Biochemist: The target is the phosphocarrier protein HPr from Planctomycetaceae: MQESVCRQNVTVKMKQGLHLRPISEIVRISRNYACDFKISNGSRSGNAKEIYDLLELKAMPETELVLEANGDDANKLIEEIVSFFESGYKKFEETIDPSD
The starting binder is an antibody Fv: VH: EVQLVESGGGLVQPGGSLRLSCAASGFTSSSPFTHWVRQAPGKGLEWVASIFASNGWKYYADSVKGRFTISADTSKNTAYLQMNSLRAEDTAVYYCARDERKLWVQYWGQGTLVTVSS VL: DIQMTQSPSSLSASVGDRVTITCRASQSIDFALAWYQQKPGKAPKLLIYSDSNLYSGVPSRFSGSRSGTDFTLTISSLQPEDFATYYCQQFLIIPFTFGQGTKVEIK

Modelled complex:
Amino acid sequence: MQESVCRQNVTVKMKQGLHLRPISEIVRISRNYACDFKISNGSRSGNAKEIYDLLELKAMPETELVLEANGDDANKLIEEIVSFFESGYKKFEETIDPSD
Amino acid sequence: EVQLVESGGGLVQPGGSLRLSCAASGFTSSSPFTHWVRQAPGKGLEWVASIFASNGWKYYADSVKGRFTISADTSKNTAYLQMNSLRAEDTAVYYCARDERKLWVQYWGQGTLVTVSS
Amino acid sequence: DIQMTQSPSSLSASVGDRVTITCRASQSIDFALAWYQQKPGKAPKLLIYSDSNLYSGVPSRFSGSRSGTDFTLTISSLQPEDFATYYCQQFLIIPFTFGQGTKVEIK
């Protein structure tokens, strides 16, 4: 078992929660790194390189998520993902579903 | 065995409305995306809308935002596309489609024709 | 949005020919591309997923490859049932755009 595990908490700031558009970007970032990357919402956990896993977190606005990466460059991956949750997500946030 | 059956297509005047249905049967998974993809006569495929059934998240192409609404009734294994303010350029065969948690589409319905004409 | 540019828009070929169709993404989509085959009056069917993986039941004469943002579908020896229109689709980022299609016709 590797001992170099990087763990961070982030908050979902997207008004519509962790929906498909920001998830697609998280997956794209994650796939640039060889390390294992997991995101958890309480008891729900998923591989952050898989879109469906992240959709099934069902992370609503203001949910606190746990990021956990293990392997080479895990620190760099986590840093980039934290930056996304802090500010980068704004480019991928879209207007609310027009069904009102 | 897996089936998707679209219904609700027809002829409608510009500005009118139609509601398409996509009845699914034979699926064992409870959480796929359902997609609507359209094809104008003699033209290519265009993604229209998707719904993730487990939480009801909905996604639309820019060309239909504000006019079309995708929905699902999981108890009936049926997805819907409510099409309002229809225009001539919405004339197409509308396919419903499902993936198996990979986003690439494995299963397609037969399509239902929507014609928007004066 | 990611634009998918297919070329050629049509081609004529004979049975036994090697056919190559290309699809270019306007930005990186990694391996997130699928190829579909559509015959007149029929729904599309999946041929290749994740840029190079053959879907179940698809003949081995079909193959897919990637070089950067350029994706290629190859039919190594064209058969009569392969005359159809072929589409690529990216499935990384909403909207999940399709290429405009390539019609493969009998010469």
How does it sit?

Structural biologist: All structures and effects here come from prediction, not measurement, and may not reflect real binding. H: and L: mark the heavy and light chains, each numbered sequentially; residues without a prefix are the target's.

The heavy chain gathers around helical residues Y52 and L55. H:F33 and H:F52 touch both, H:D99 hydrogen-bonds to Y52, H:L103 rests against I51 and Y52, and H:R101 pairs with D53 and E56. H:W57 and H:Y59 cover the loop around H19. From the light chain, L:I94 and L:F96 meet L20, L:L92 meets S24 and R28, and L:F31 meets R31. This design is our template until a mutant betters it.

Biochemist: Is L:A32D predicted to bind more tightly or more loosely?

Structural biologist: More tightly. The alanine in CDR-L1 has no steady contact, whereas aspartate forms a salt bridge with R31, which probably explains the gain. This becomes the template.

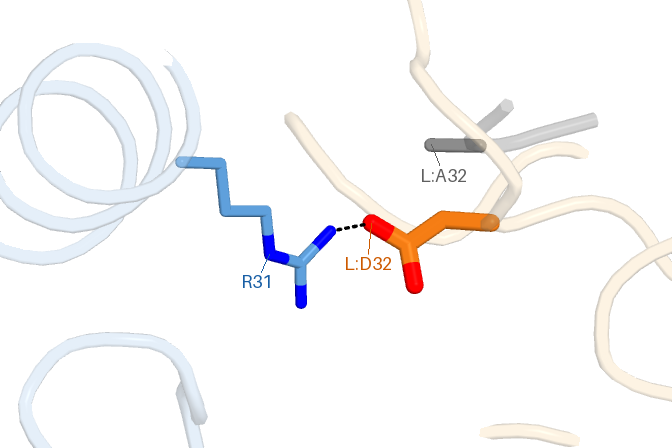
L:A32D beside R31, with the old side chain gray, the new one orange and target residues blue. These views use one predicted model apiece and draw its polar contacts as dashes; only those that persist from model to model count as bonds in the text.

Biochemist: True or false: H:Y59H+H:D99G weakens predicted binding.

Structural biologist: True. Histidine in CDR-H2 still touches L20 but loses tyrosine's hydrogen bond to its backbone. Glycine in CDR-H3 gives up aspartate's hydrogen bond and packing with Y52. Either loss could be responsible, and the template stays.

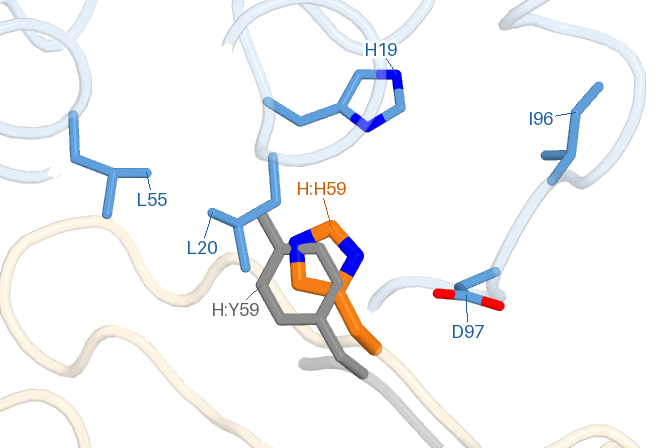
H:Y59H with H19, L20 and L55.

Biochemist: Describe how L:D30F binds compared with the template.

Structural biologist: More tightly, in the model, so it is carried forward. This CDR-L1 position trades a salt bridge with R31 for a ring lying against R28 and R31. Arginines offer broad surfaces as well as charge, and with L:D32 already pairing with R31, covering them may be worth more than a second acid.

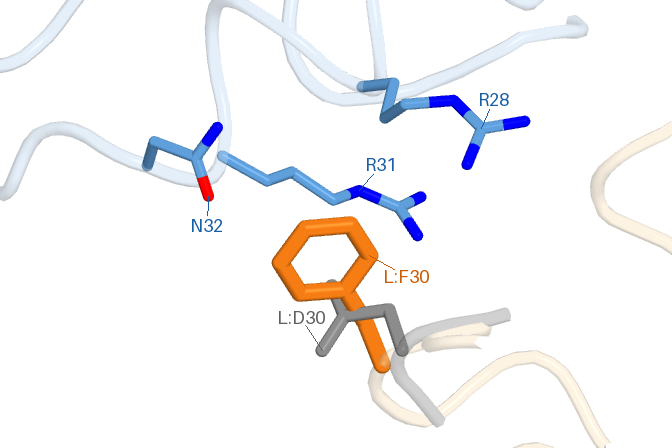
L:D30F with R28, R31 and N32.

Biochemist: Is H:F52L+H:K58Q a predicted improvement?

Structural biologist: No, a step backward. Both sit in CDR-H2. Leucine keeps the contact with L55, but neutral glutamine loses lysine's salt bridge with D100, and H:W57 loses a hydrogen bond to the Q16 backbone. The substitutions' separate costs are unknown.

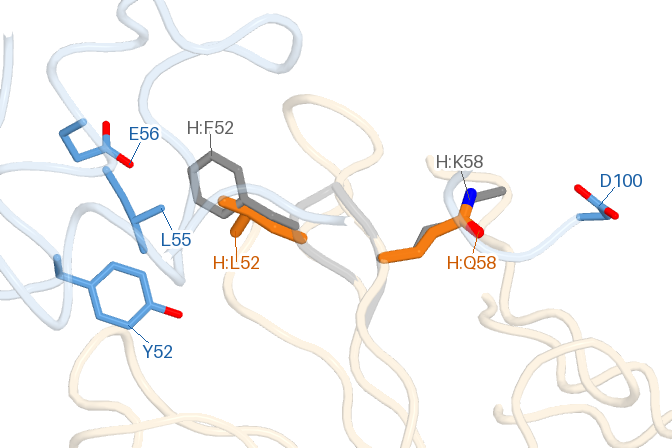
H:F52L+H:K58Q with Y52, L55, E56 and D100.

Biochemist: Does H:F52M+L:Q27M push predicted affinity up or down?

Structural biologist: Down. H:M52 still meets L55, but in CDR-L1, L:M27 only grazes R28, where glutamine makes a hydrogen bond. H:D99 also packs less against Y52. The missing ring, the missing bond or both may matter.

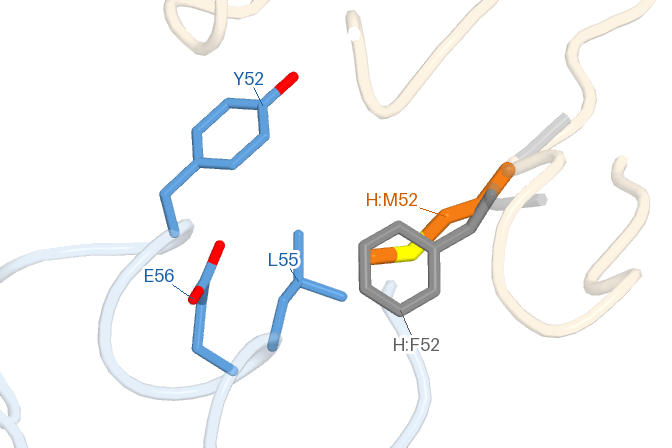
H:F52M with Y52, L55 and E56.

Biochemist: Claim: L:I94L is a better binder in the model. Agree or disagree?

Structural biologist: Agree, and it becomes the template. Both isomers touch L20 and R21 from CDR-L3, but leucine branches farther from the backbone. That shape may let the heavy chain settle in: H:F33 gains contact with L20, H:F52 with Y52, and H:Y59 hydrogen-bonds to H19.

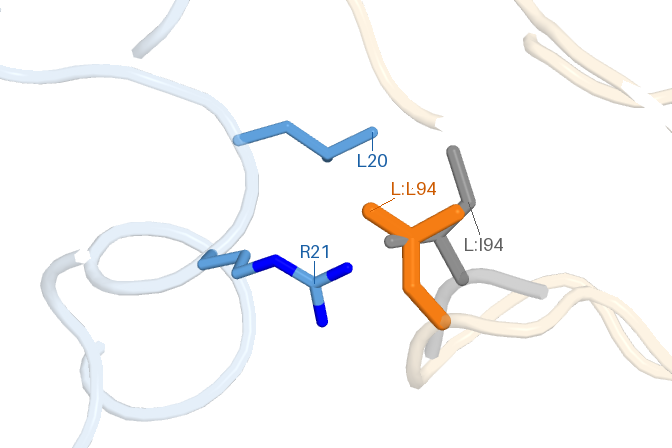
L:I94L with L20 and R21.

Biochemist: Is H:N55G+H:Y59M expected to bind more tightly or more loosely?

Structural biologist: Far more loosely, and no reliable binding arrangement emerges. In the template, CDR-H2's H:N55 only brushes K58 and M60, while H:Y59 lies along H19, L20 and R21 and hydrogen-bonds to H19 and the L20 backbone. Removing tyrosine is the likelier cause, though glycine could also loosen the loop.

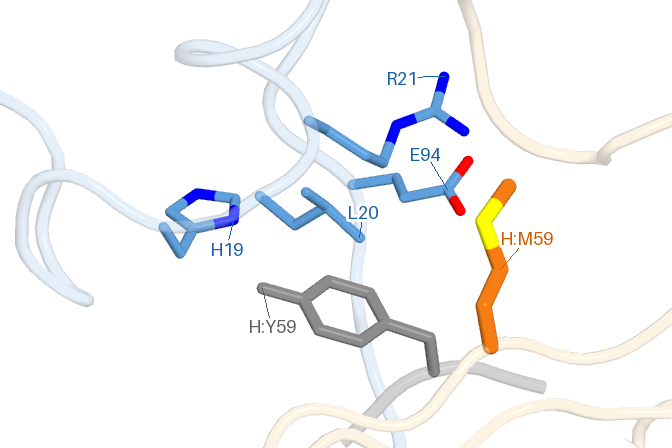
H:Y59M with H19, L20 and R21.

Biochemist: True or false: L:L94Q makes a weaker binder in the model.

Structural biologist: True, much weaker. Glutamine's backbone hydrogen-bonds to R21, but leucine's packing against L20 and R21 disappears, as do the H:F33 contact with L20 and the H:Y59 bond to H19. This spot seems to need a hydrophobic side chain.

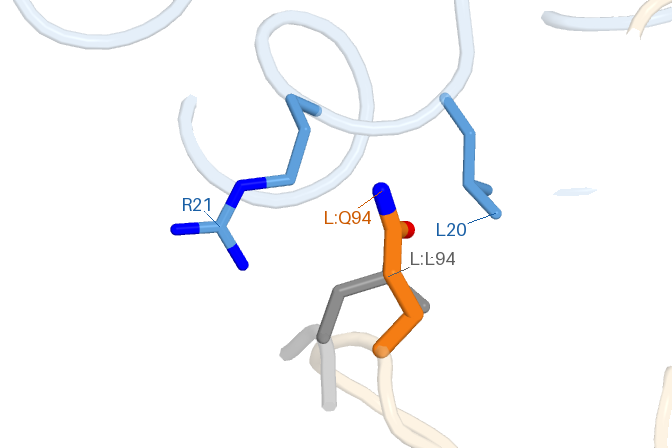
L:L94Q with L20 and R21.

Biochemist: Describe how H:P32V compares with the template.

Structural biologist: It is predicted to bind about as well. Proline and valine alike only skim Y52 from CDR-H1, so little seems at stake. Proline stays.

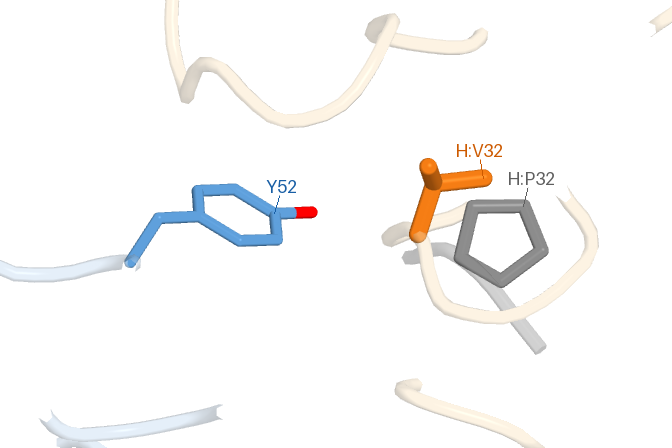
H:P32V near Y52.

Biochemist: Is H:Y59D+L:F30E expected to improve on the template?

Structural biologist: No, it is a long step backward. H:D59 gains a salt bridge with R21 but abandons H19 and L20. L:E30 hardly reaches R31 and leaves R28 uncovered. Opposite charge apparently cannot make up for losing the two rings.

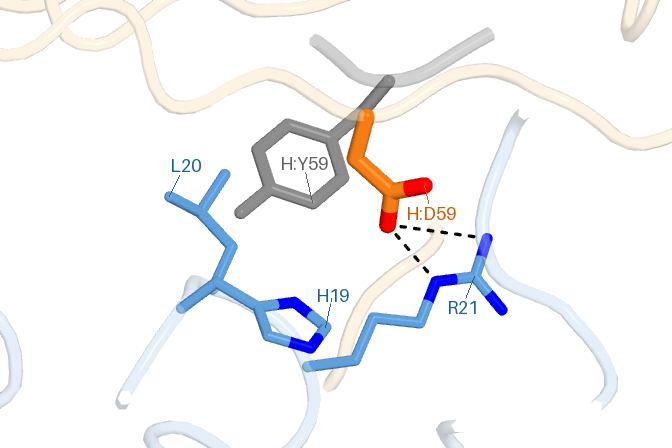
H:Y59D with H19, L20 and R21.

Biochemist: Does H:S54E+H:L103Y move computed affinity up or down?

Structural biologist: Down. In CDR-H2, glutamate turns a glancing contact with K58 into a salt bridge. In CDR-H3, however, tyrosine loses leucine's close fit against I51 and Y52, and H:F52 slips off Y52. A poorly accommodated ring may outweigh the new charge pair.

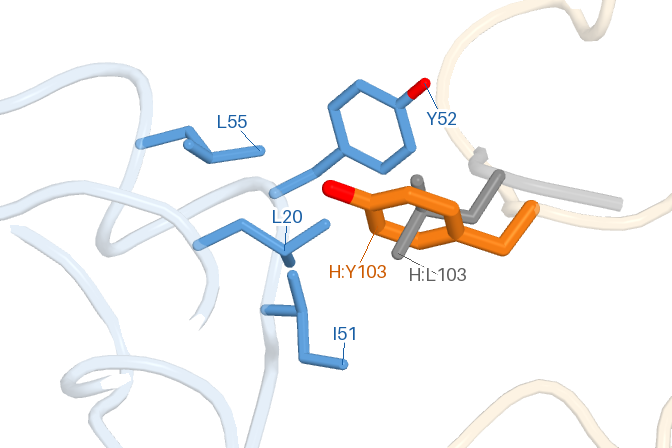
H:L103Y with L20, I51, Y52 and L55.

Biochemist: Claim: L:F30Y+L:I93V is predicted to bind better. Agree or disagree?

Structural biologist: Disagree; it is far worse. Tyrosine keeps phenylalanine's contacts and adds hydrogen bonds to N32 and the R28 backbone. Valine in CDR-L3 sits closer against R28 than isoleucine does. H:Y59 loses its bond to H19, but the contacts hardly explain so large a drop.

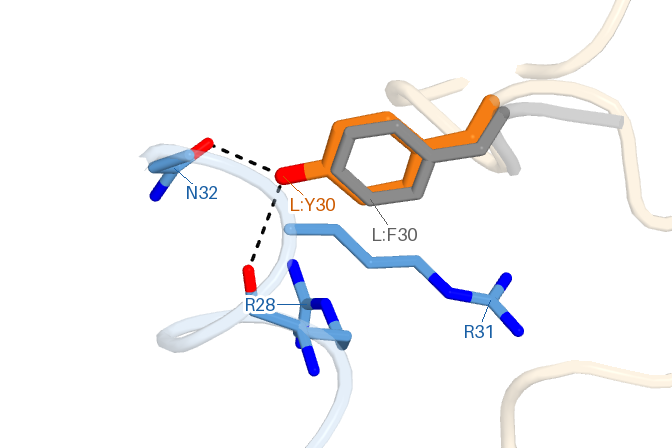
L:F30Y with R28, R31 and N32.

Biochemist: Is L:F30L alone modelled as binding more tightly or more loosely?

Structural biologist: Far more loosely. Leucine still touches R28 and R31, though the H:Y59 bond to H19 goes. Hydrophobicity alone seems insufficient; a flat ring may suit the arginines better.

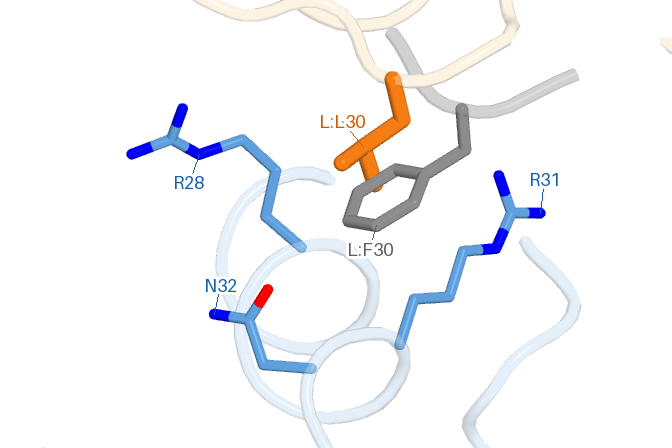
L:F30L with R28, R31 and N32.

Biochemist: True or false: L:L92Y lowers predicted affinity.

Structural biologist: True. This CDR-L3 residue keeps its backbone hydrogen bond to S24, while tyrosine adds contacts with R28 and I51 and a bond to the R28 backbone. Yet H:Y59 again loses its bond to H19. Perhaps the extra bulk shifts the whole fit.

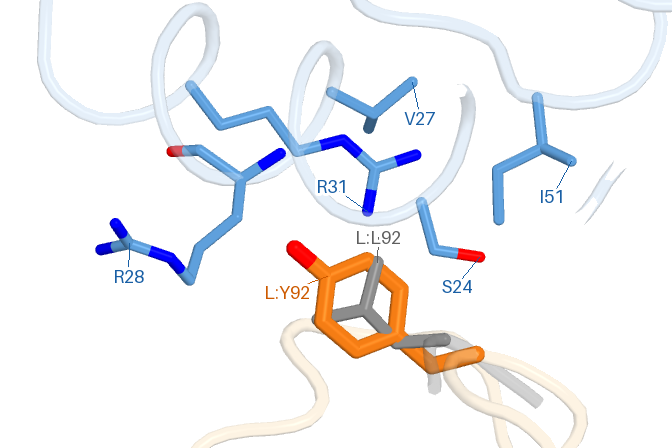
L:L92Y with S24, V27, R28, R31 and I51.

Biochemist: Describe the binding of H:L103V relative to the template.

Structural biologist: It is predicted to be much weaker. Valine touches I51 and Y52 just as leucine does, so the contacts do not explain it. The shorter branch may fill the space less well.

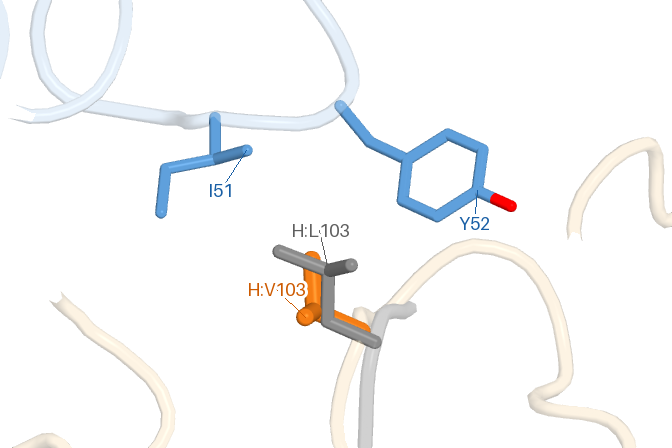
H:L103V with I51 and Y52.

Biochemist: Is H:F33L+L:F30Y an improvement in the model?

Structural biologist: No, a large setback. Leucine in CDR-H1 retains contact with L20, Y52 and L55, and L:Y30 again hydrogen-bonds to N32 and the R28 backbone. Elsewhere, H:F52 shifts from Y52 to E56, and H:Y59 loses its bond to H19. Both mutants carrying L:F30Y fare badly, but neither isolates it.

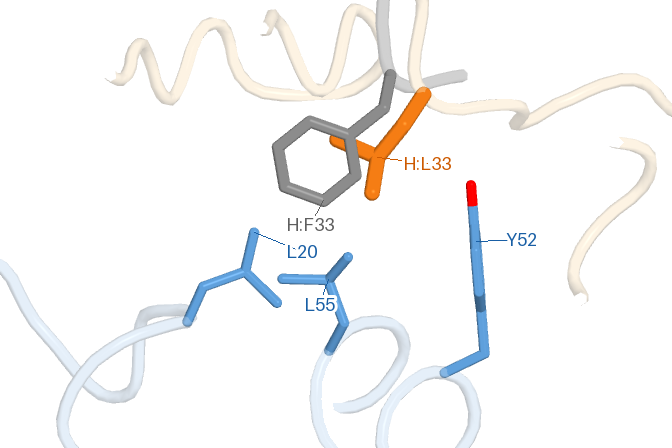
H:F33L with L20, Y52 and L55.

Biochemist: Does H:L103G send expected affinity up or down?

Structural biologist: Far down, and the model cannot place the antibody with confidence. Glycine has no side chain to set against I51 and Y52, and it may make CDR-H3 more flexible. Together with valine, this suggests that leucine's reach matters.

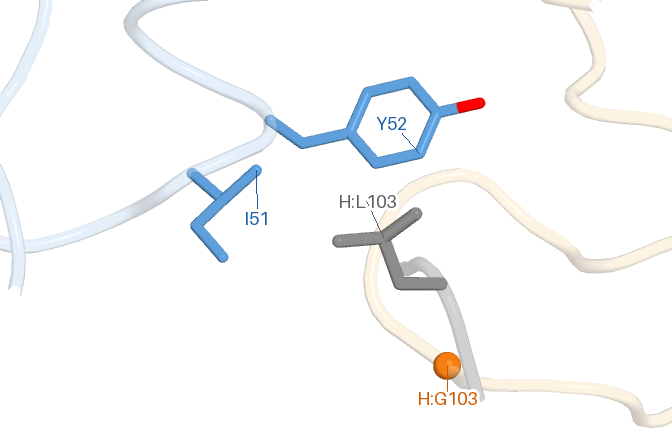
H:L103G laid onto the template's pose, with I51 and Y52.

Biochemist: Claim: H:N55M+L:I93S has better predicted binding. Agree or disagree?

Structural biologist: Agree, and both are kept. Methionine lies against K58, which asparagine only brushes, plausibly using the lysine's hydrocarbon stem. Serine retains isoleucine's faint contact with S24 and drops the one with R28. Either substitution could supply the gain.

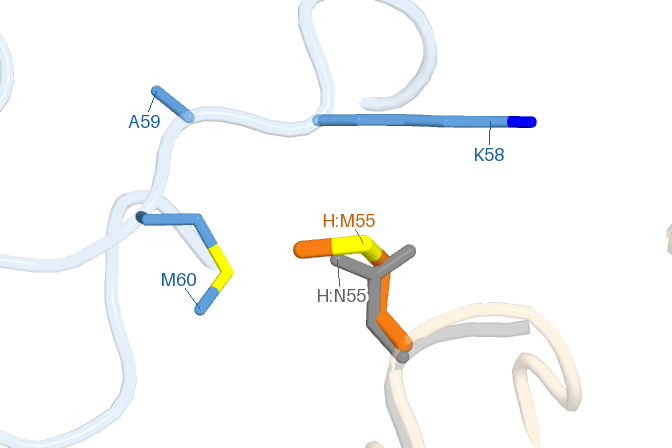
H:N55M with K58, A59 and M60.

Biochemist: Which design is best overall?

Structural biologist: That last one, which carries H:N55M+L:D30F+L:A32D+L:I93S+L:I94L and is predicted to bind far better than the start, with a confidently modelled interface.
Its sequence is: VH: EVQLVESGGGLVQPGGSLRLSCAASGFTSSSPFTHWVRQAPGKGLEWVASIFASMGWKYYADSVKGRFTISADTSKNTAYLQMNSLRAEDTAVYYCARDERKLWVQYWGQGTLVTVSS VL: DIQMTQSPSSLSASVGDRVTITCRASQSIFFDLAWYQQKPGKAPKLLIYSDSNLYSGVPSRFSGSRSGTDFTLTISSLQPEDFATYYCQQFLSLPFTFGQGTKVEIK

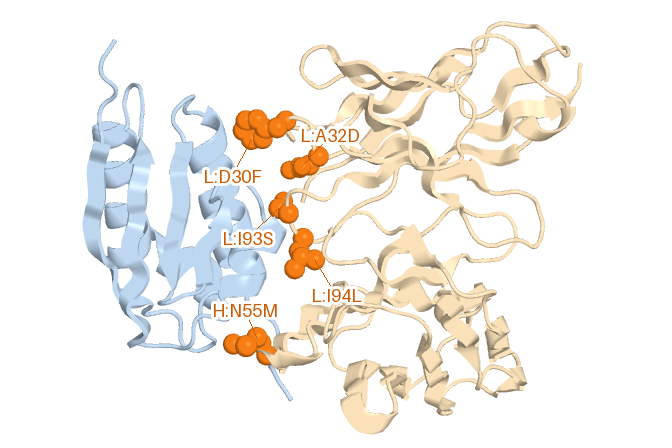
The final complex, with the target pale blue, the binder pale orange and side chains that differ from the start as orange spheres.

Biochemist: What does this target want from a binder?

Structural biologist: The predictions favor closely fitted hydrophobic side chains, supported by a few polar contacts. Leucine suits H:103, against I51 and Y52, and L:94, against L20 and R21. Around R28 and R31, they favor phenylalanine at L:30 with aspartate at L:32. Methionine at H:55 with serine at L:93 is favored as a pair.

They also support keeping H:Y59 on H19 and L20, the H:F33 and H:F52 rings on Y52 and L55, H:D99 on Y52 and H:K58 on D100, although these are only ever changed alongside another residue.

They argue against shrinking H:L103, putting polar glutamine at L:94, replacing the L:F30 ring with leucine, or enlarging L:L92 to tyrosine. An added salt bridge or hydrogen bond is no guarantee of better predicted binding, particularly when packing is lost with it.